The target is an Hpt domain-containing protein from Ferrimonas.

Target sequence: MAVILNETCIDNLAADAGEDLLGELITVFIDEMEHRQEQVREANVMGQYQELAHSIKGSALTFGADALAEIAKEIEHRSKDQDQEVTAKLPELELCLKQTREQYQNYLNKLP

Starting nanobody, numbered sequentially along the chain: QVQLQESGGGLVQAGGSLRLSCAASRSDFRIYIANWYRQPPGMQRELVATILPDDSTKYADSVKGRFTISRDRARNTVYLQMNSLKPEDTGVYYCNAFAHNRYSGRYDFYWGQGTQVTVSS

Structure prediction before any mutation:
């Protein structure tokens, strides 16, 4: 079962950025996920699902949001294949976006 | 691959000014956070200035009040205005940016190759 927040990925980001910038990186991610959640609610065509899923997957992989990346990967693939059943997956994506934002916000709040 | 390119370095007398620029090589590359680092001769690279997504800024104590980081979002370019330069400001200055790659959808840190700043007494 994929984790919501992979601390190894976060540790690697902290090593690259320096500890002082980690909070700002996580804030970039949280703000993007909030924006994506709105876009998912407004999307209504396969091309939009594909583009949103591709972007969410890329960001999730960067920040170690492995559970979110898995769902986004599935939606991206189904959208490319014109699989109309992908719309049944969108509520799961919205829930995972919410859970991911909450976990990353909690992590951010615990930083020194 | 996307690269950052610094420019504006050179030789200047103490008390002088220089303006460094850092431009992304491609327009499909969006900078969120930018940093200027410097590496003085024989020393480790050190953080000098940071500009955050909301354009707020942070500076090392050694440059506060003398250096100003800024950006032009339309040109996808970051600047470092360096005033009241001292010999101890001598070093190679590197641009570093946390940026989004539109093709992969991923964020990453990118580095420039550096530009030499030499401040003579």
């Amino acid at each position: 079962m994929a984790v919501i927040l992979n601390e190894t990925c976060i540790d690697n980001l902290a090593a690259d950025a320096g500890e002082d910038l980690l909070g700002e990186l996580i804030t970039v991610f949280i703000d993007e996920m909030e924006h994506r959640q709105e876009q998912v609610r407004e999307a209504n065509v396969m091309g939009q699902y594909q583009e949103l899923a591709h972007s969410i997957k890329g960001s999730a992989l960067t920040f170690g949001a492995d559970a979110l990346a898995e769902i986004a990967k599935e939606i991206e693939h189904r959208s490319k294949d014109q699989d109309q059943e992908v719309t049944a997956k969108l509520p799961e994506l919205e829930l995972c976006l919410k859970q991911t934002r909450e976990q990353y916000q909690n992590y951010l709040n615990k930083l020194p | 691959q996307v690269q950052l390119q610094e420019s504006g370095g050179g030789l200047v007398q103490a008390g002088g000014s220089l303006r460094l620029s850092c431009a992304a090589s491609r327009s499909d590359f969006r900078i969120y956070i930018a940093n200027w680092y410097r590496q003085p001769p024989g020393m480790q690279r050190e953080l000098v200035a940071t500009i955050l997504p909301d354009d707020s800024t942070k500076y090392a104590d050694s440059v506060k009040g003398r250096f100003t980081i800024s950006r032009d979002r339309a040109r996808n370019t970051v600047y470092l205005q360096m005033n009241s330069l001292k010999p101890e400001d001598t070093g190679v200055y590197y641009c570093n940016a946390f940026a989004h790659n539109r093709y992969s959808g991923r964020y990453d840190f990118y580095w420039g190759q550096g530009t030499q700043v030499t401040v003579s007494s």

Every structure and binding effect described here is predicted by computation, not measured.

## Variant 1: R102L+S104F

Both swaps fall in the binder's CDR3 loop, where Arg102 has no lasting target contact and Ser104 grazes the target's His54 and Gly58. If they are engineered in, the target is predicted to find the binder a much looser partner. No reliable bound arrangement emerges, so contacts cannot explain the loss. The starting design remains the parent sequence, on which the next swaps are made.

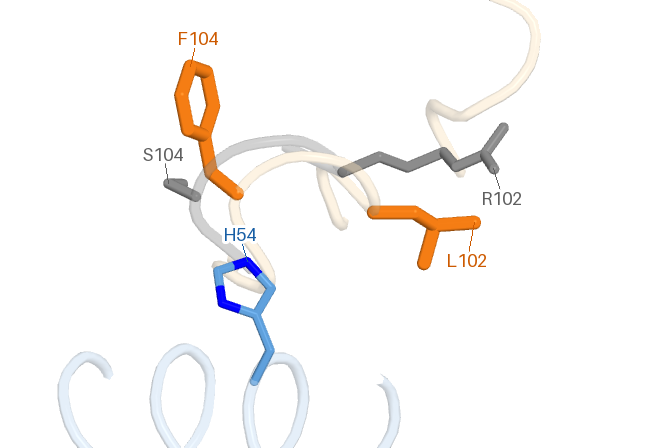
S104F and R102L near the target's His54, with old side chains gray, new ones orange and target residues blue. Here and below, any dashes link polar atoms that lie close in one sampled model; a bond that most other predictions lack is treated as absent in the text.

## Variant 2: S104L+R106K+Y107H

Alongside Ser104, this changes Arg106, which rests on the target's Gly58 and Leu61, and Tyr107, which covers target residues Val28, Glu32, Ser59, Thr62 and Phe63. Tyr107 also hydrogen-bonds to Glu32 and, through its backbone, to Thr62. With these swaps in place, the modelled binder underperforms the parent sequence. His107 keeps those bonds and adds one to Ser59 but misses Val28, while Lys106 loses Leu61. Reduced nonpolar contact may be the cost.

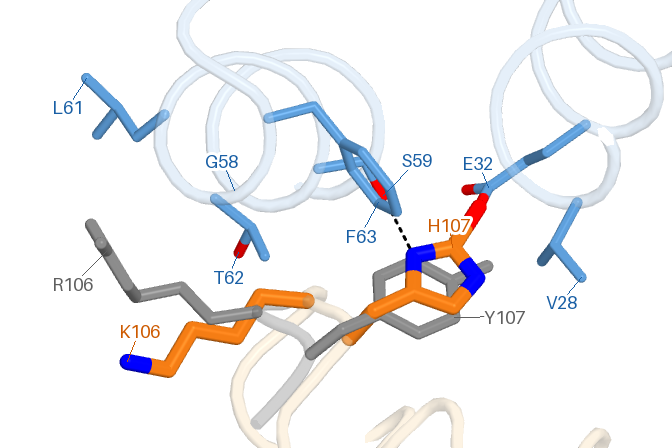
Y107H and R106K beside target residues including Val28, Glu32 and Leu61.

## Variant 3: R106G+Y107I+F109I

Arg106 and Tyr107 change again, together with Phe109, which lies against the target's Asp16, Ala17 and Leu25. The predicted verdict is reduced binding. Ile107 loses Val28 and the Glu32 bond, Gly106 and Ile109 only skim the target, and the binder's Gly105 loses its backbone bond to the target's Ser59. The framework's Tyr37 and Leu47 gain contacts, apparently too little to offset a smaller CDR3 surface.

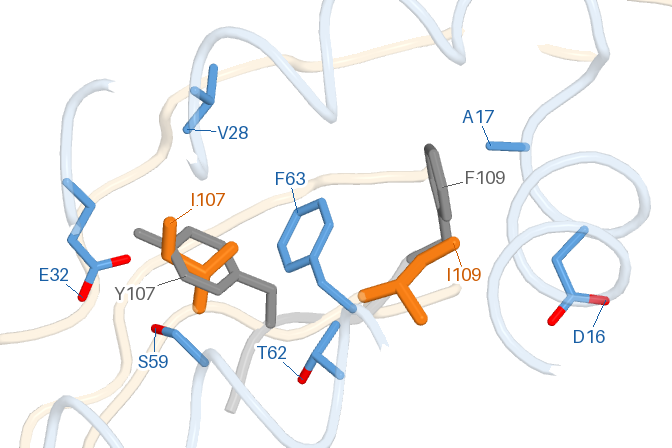
Y107I and F109I with target residues including Asp16, Ala17, Glu32 and Phe63.

## Variant 4: Y32Q+K58R

The binder's Tyr32, in CDR1, leans on the target's Val28, and its Lys58, in CDR2, brushes the target's Asp20 and Glu24. Given these swaps, the target is expected to find the binder a tighter partner. Gln32 still meets Val28, while Arg58 settles against Glu24 and forms a salt bridge. Arginine's long reach and broad charged tip plausibly suit this acidic patch, although neither swap is tested alone. This becomes the parent sequence.

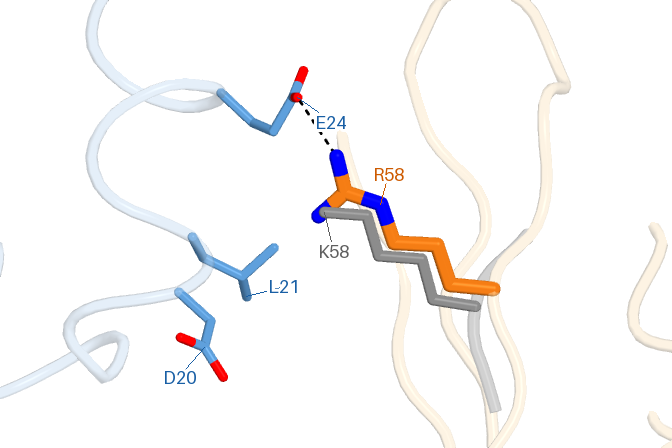
K58R with the target's Asp20, Leu21 and Glu24.

## Variant 5: I33V+F109L

Ile33 in CDR1 sits against the target's Glu24, and Phe109 spans its Asp16, Ala17 and Leu25. With both shortened, the binder is predicted to fall far behind the parent sequence. Val33 touches Leu25 instead of Glu24, and Leu109 no longer reaches Leu25. Even conservative swaps may leave gaps in a close hydrophobic fit.

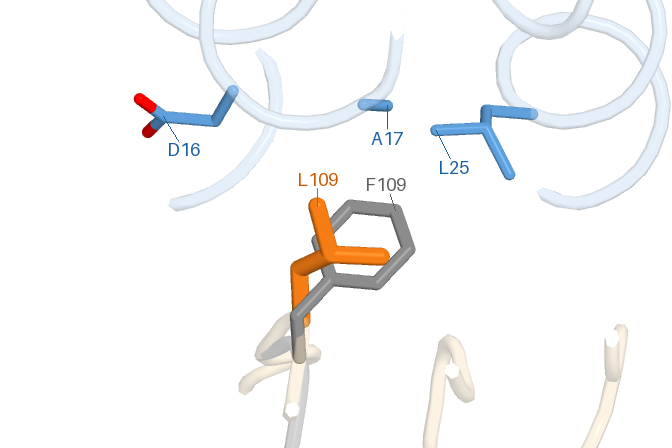
F109L with the target's Asp16, Ala17 and Leu25.

## Variant 6: T50Y+L52D+G105N

In CDR2, Thr50 grazes the target's Leu21 and Leu52 rests on its Glu24. In CDR3, Gly105 bonds backbone to backbone with the target's Ser59. The computed verdict is sharply reduced binding. The complex is too uncertain to read, but an aspartate placed beside Glu24 could be repelled by it.

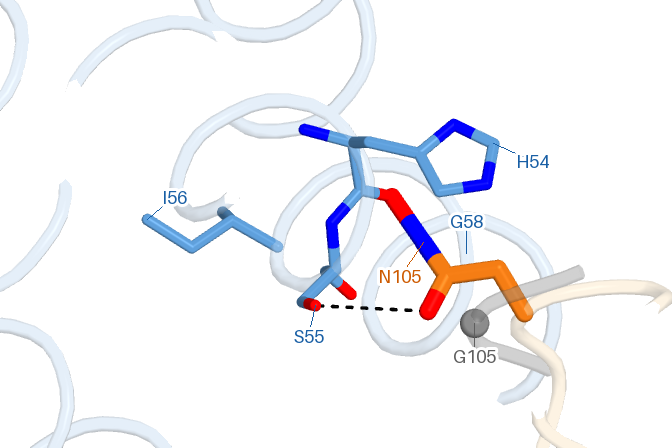
G105N near the target's His54, Ser55, Ile56 and Gly58.

## Variant 7: S104H+G105L+Y107M

Ser104 lies lightly on the target's His54 and Gly58, Gly105 bonds to its Ser59, and Tyr107 bonds to its Glu32. If these swaps are made, the target should, by prediction, find a far looser partner. His104 and Leu105 hold no lasting contact, and the binder's Tyr103 loses its backbone bond to His54. Met107 retains much of the packing but not the Glu32 bond. The added bulk may lift the loop off the helix.

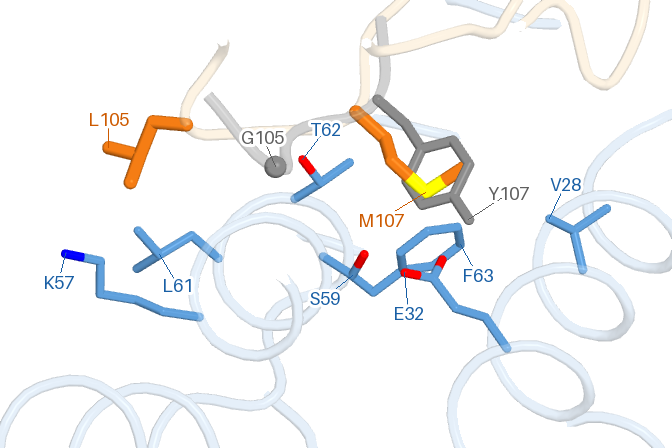
Y107M and G105L with target residues including Glu32, Ser59 and Phe63.

## Variant 8: F98W+R106Y+Y107L

Phe98 in CDR3 meets the target's hydrophobic Leu25 and Phe63, Arg106 covers its Gly58 and Leu61, and Tyr107 also reaches Phe63. So altered, the modelled binder badly underperforms the parent sequence. It has no trustworthy placement. Tryptophan may overfill the space at position 98, but the neighboring changes could equally be responsible.

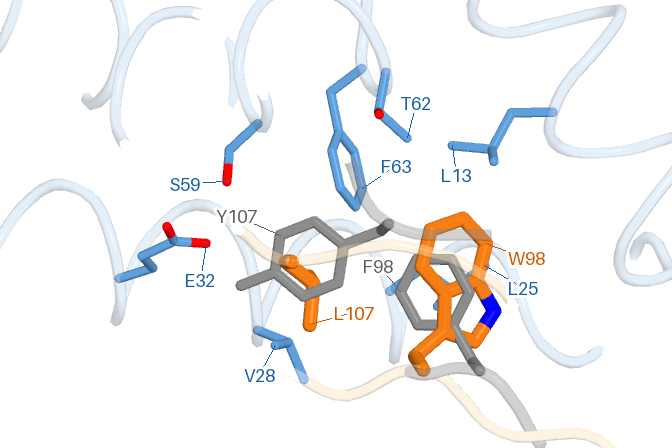
Y107L and F98W with target residues including Leu25, Glu32 and Phe63.

## Variant 9: I33L+R58Y+F109V

The binder's Ile33 and Arg58 both contact the target's Glu24, and Phe109 reaches its Asp16, Ala17 and Leu25. The predicted verdict is greatly reduced binding. New contacts cannot be assigned, though tyrosine cannot form a salt bridge and valine offers much less surface than phenylalanine.

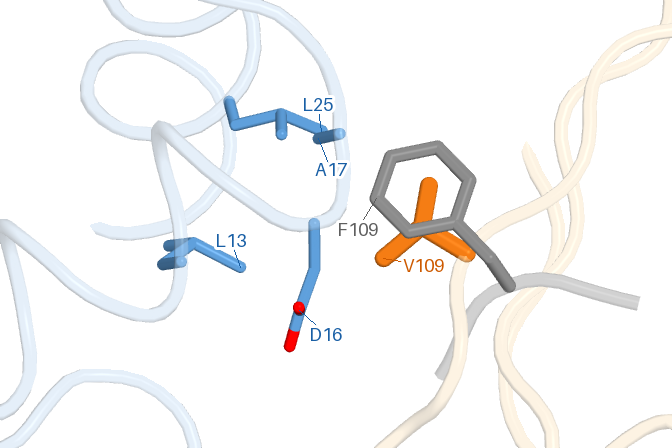
F109V with the target's Leu13, Asp16, Ala17 and Leu25.

## Variant 10: Y103I+S104T+G105A

Tyr103 and Gly105 hold the target's His54 and Ser59 through backbone bonds, with Ser104 lightly touching the helix between them. If these swaps are engineered in, the target is predicted to find a tighter partner. Both bonds survive, Thr104 stays peripheral, and Ala105 adds packing against the target's His54 and Ser55, although the binder's Gln32 leaves Val28. A methyl group may fill a small gap without disturbing the backbone, but the credit belongs to the set. This becomes the parent sequence.

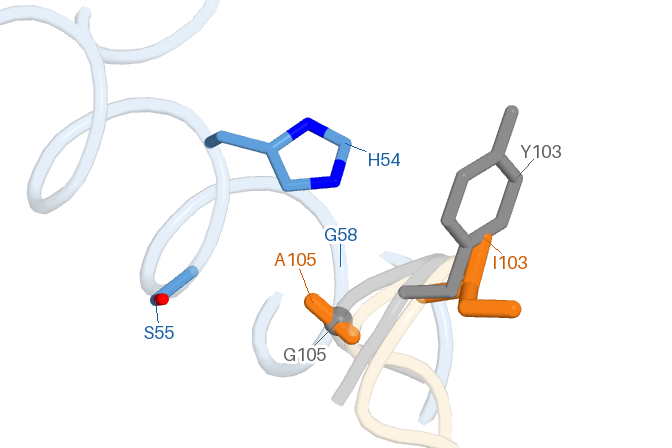
G105A and Y103I with the target's His54, Ser55 and Gly58.

## Variant 11: I33Y+F98V+A105N

Ile33 now touches the target's Leu21 and Glu24, Phe98 its Leu25 and Phe63, and Ala105 its His54, Ser55 and Ser59. With these swaps, the binder is expected to trail the parent sequence by a wide margin. No dependable complex is found. Crowding at position 33 or a cavity at 98 are possible causes.

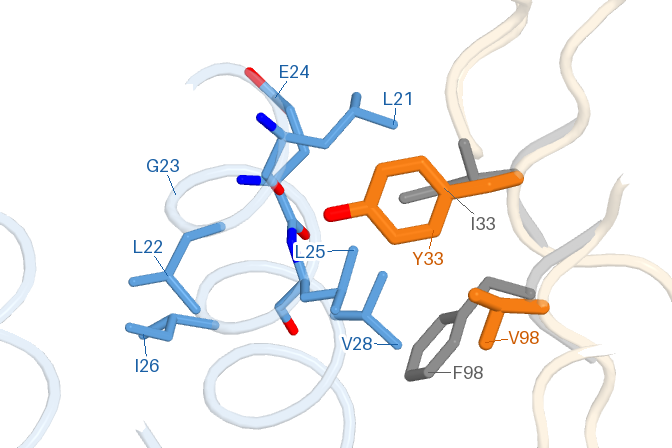
I33Y and F98V laid onto the earlier design's pose, near target residues including Leu21, Glu24 and Leu25.

## Variant 12: R58Y+Y107L

The binder's Arg58 pairs with the target's Glu24 and now also bonds to the backbone of its Asp20, while Tyr107 bonds to its Glu32. The computed verdict is much weaker binding. The pose is unresolved, but the swaps remove both a positive charge and a hydroxyl that served target glutamates.

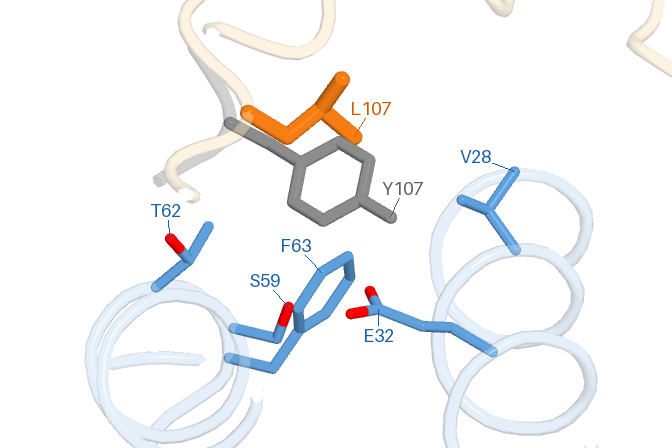
Y107L laid onto the earlier design's pose, with the target's Val28, Glu32, Ser59, Thr62 and Phe63.

## Variant 13: L52Y+Y107F+F109E

Leu52 rests on the target's Glu24, Tyr107 on the patch around its Glu32 and Phe63, and Phe109 on its Asp16, Ala17 and Leu25. With these swaps made, the target is predicted to find a far looser partner. No convincing pose results. Glu109 would put negative charge beside Asp16, so the loss cannot simply be blamed on the missing hydroxyl at position 107.

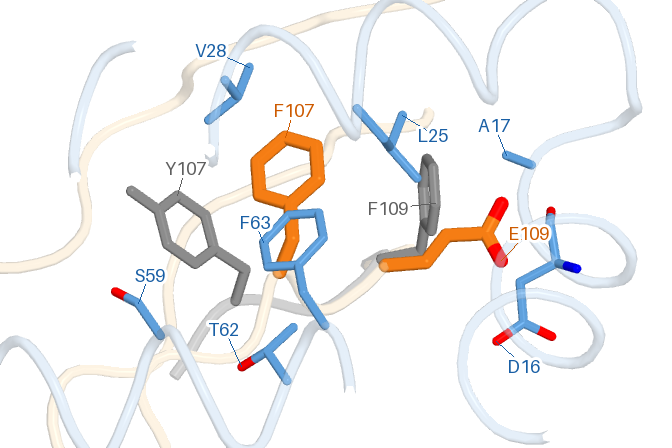
Y107F and F109E laid onto the earlier design's pose, near target residues including Asp16, Leu25 and Phe63.

## Variant 14: L52N+T104S+A105Q

Leu52 contacts the target's Glu24, Thr104 skims its His54 and Gly58, and Ala105 nestles against its His54 and Ser55. With these swaps in place, the modelled binder falls well short of the parent sequence. Asn52 largely lets go of Glu24, yet Gln105 keeps alanine's contacts and adds a hydrogen bond to Ser55, and the binder's Ile33 and Pro53 gain packing. The contacts do not explain so large a drop, and an extra hydrogen bond evidently guarantees nothing.

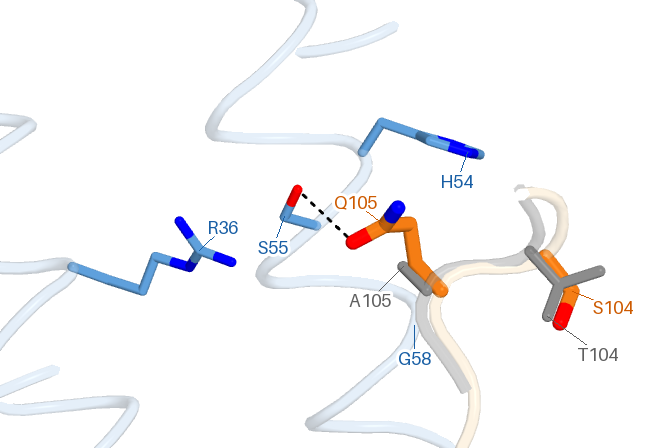
A105Q and T104S with the target's Arg36, His54, Ser55 and Gly58.

## Variant 15: I33Y+Y107H

Ile33 fits against the target's Leu21 and Glu24, and Tyr107 stretches from its Val28 to Phe63. The predicted verdict is a steep fall in binding. The binder cannot be placed with confidence. Each swap has appeared in an earlier losing set, which casts suspicion on both without separating them.

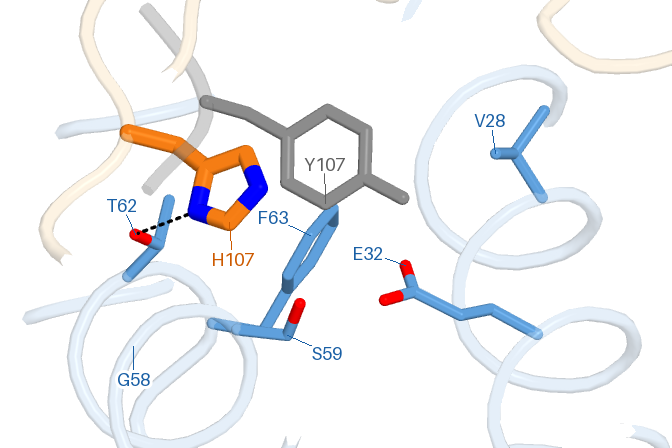
Y107H with target residues including Val28, Glu32 and Phe63.

## Variant 16: R58S+I103L+Y107P

The binder's Arg58 engages the target's Asp20 and Glu24, while the backbones of Ile103 and Tyr107 bond to the target's His54 and Thr62. If these swaps are introduced, the target is expected to find a much looser partner. The structure is uncertain, but serine cannot replace the salt bridge, and proline lacks both the aromatic ring and a backbone NH.

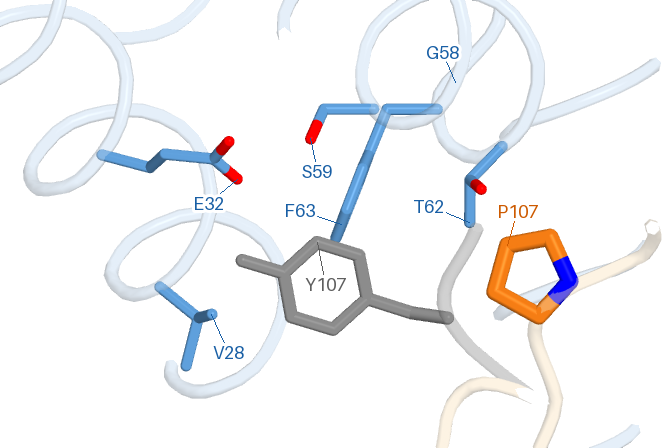
Y107P laid onto the earlier design's pose, near target residues including Glu32, Thr62 and Phe63.

## Variant 17: I103N+A105P+Y107N

Ile103, Ala105 and Tyr107 make backbone bonds to the target's His54, Ser59 and Thr62, respectively. With all of them swapped, the binder is predicted to do far worse than the parent sequence. There is no credible pose to inspect. Proline may distort this bonded stretch, and asparagine offers little to the hydrophobic Val28 and Phe63 of the target.

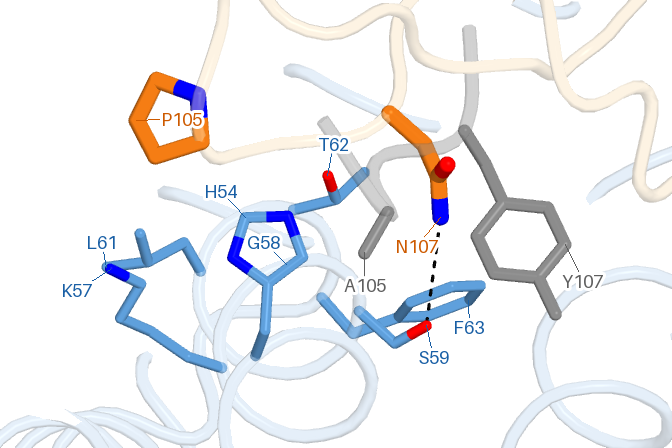
Y107N and A105P with target residues including His54, Ser59, Thr62 and Phe63.

## Variant 18: F29L+P53A+S56G

Phe29 in CDR1 and Ser56 in CDR2 make no lasting target contact, and Pro53 in CDR2 just brushes the target's Val28. The computed verdict is improved binding. Leu29 and Gly56 remain off the interface and Ala53 still only brushes Val28, so contacts do not explain the gain. The loops may simply adopt their bound shape more easily. These swaps are kept.

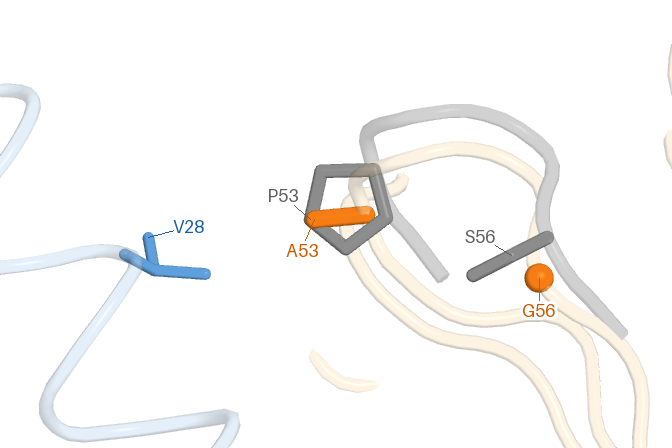
P53A and S56G near the target's Val28.

## What the target wants

Variant 18 is the best design overall, with a confidently modelled interface and far better predicted binding than the start. It carries F29L+Y32Q+P53A+S56G+K58R+Y103I+S104T+G105A.

Final sequence: QVQLQESGGGLVQAGGSLRLSCAASRSDLRIQIANWYRQPPGMQRELVATILADDGTRYADSVKGRFTISRDRARNTVYLQMNSLKPEDTGVYYCNAFAHNRITARYDFYWGQGTQVTVSS

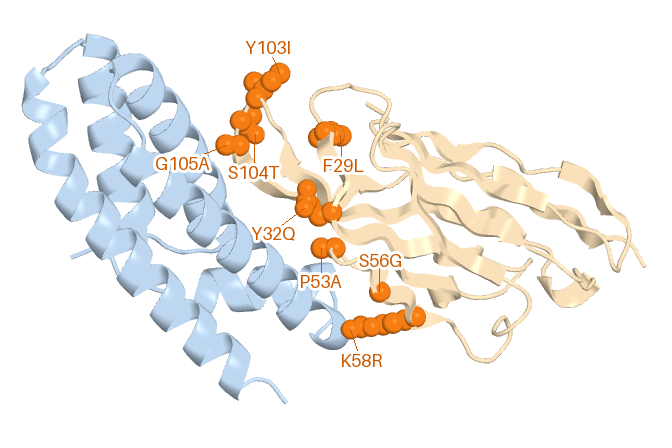
The whole final complex, with the target pale blue, the binder pale orange and side chains that differ from the start as orange spheres.

The predictions favor an aromatic CDR3 against the target's helices: Phe98 on Leu25 and Phe63, Phe109 on Asp16, Ala17 and Leu25, and Tyr107 covering Val28 and Phe63 while bonding to Glu32. The backbone of binder positions 103, 105 and 107 should stay bonded to the target's His54, Ser59 and Thr62. A small alanine suits 105, and the long Arg106 reaches the target's Gly58 and Leu61. Around the target's Glu24, the favored binder residues are the aliphatic Ile33 and Leu52, with Arg58 supplying positive charge.

The predictions discourage replacing those aromatics, resizing positions 33 or 52, dropping the charge at 58, putting bulk or proline at 105, and placing acids near the target's Asp16 or Glu24. Because every swap comes with others, these preferences are inferences from combinations. The favored designs keep the hydrophobic core of the interface and make modest changes around its edges.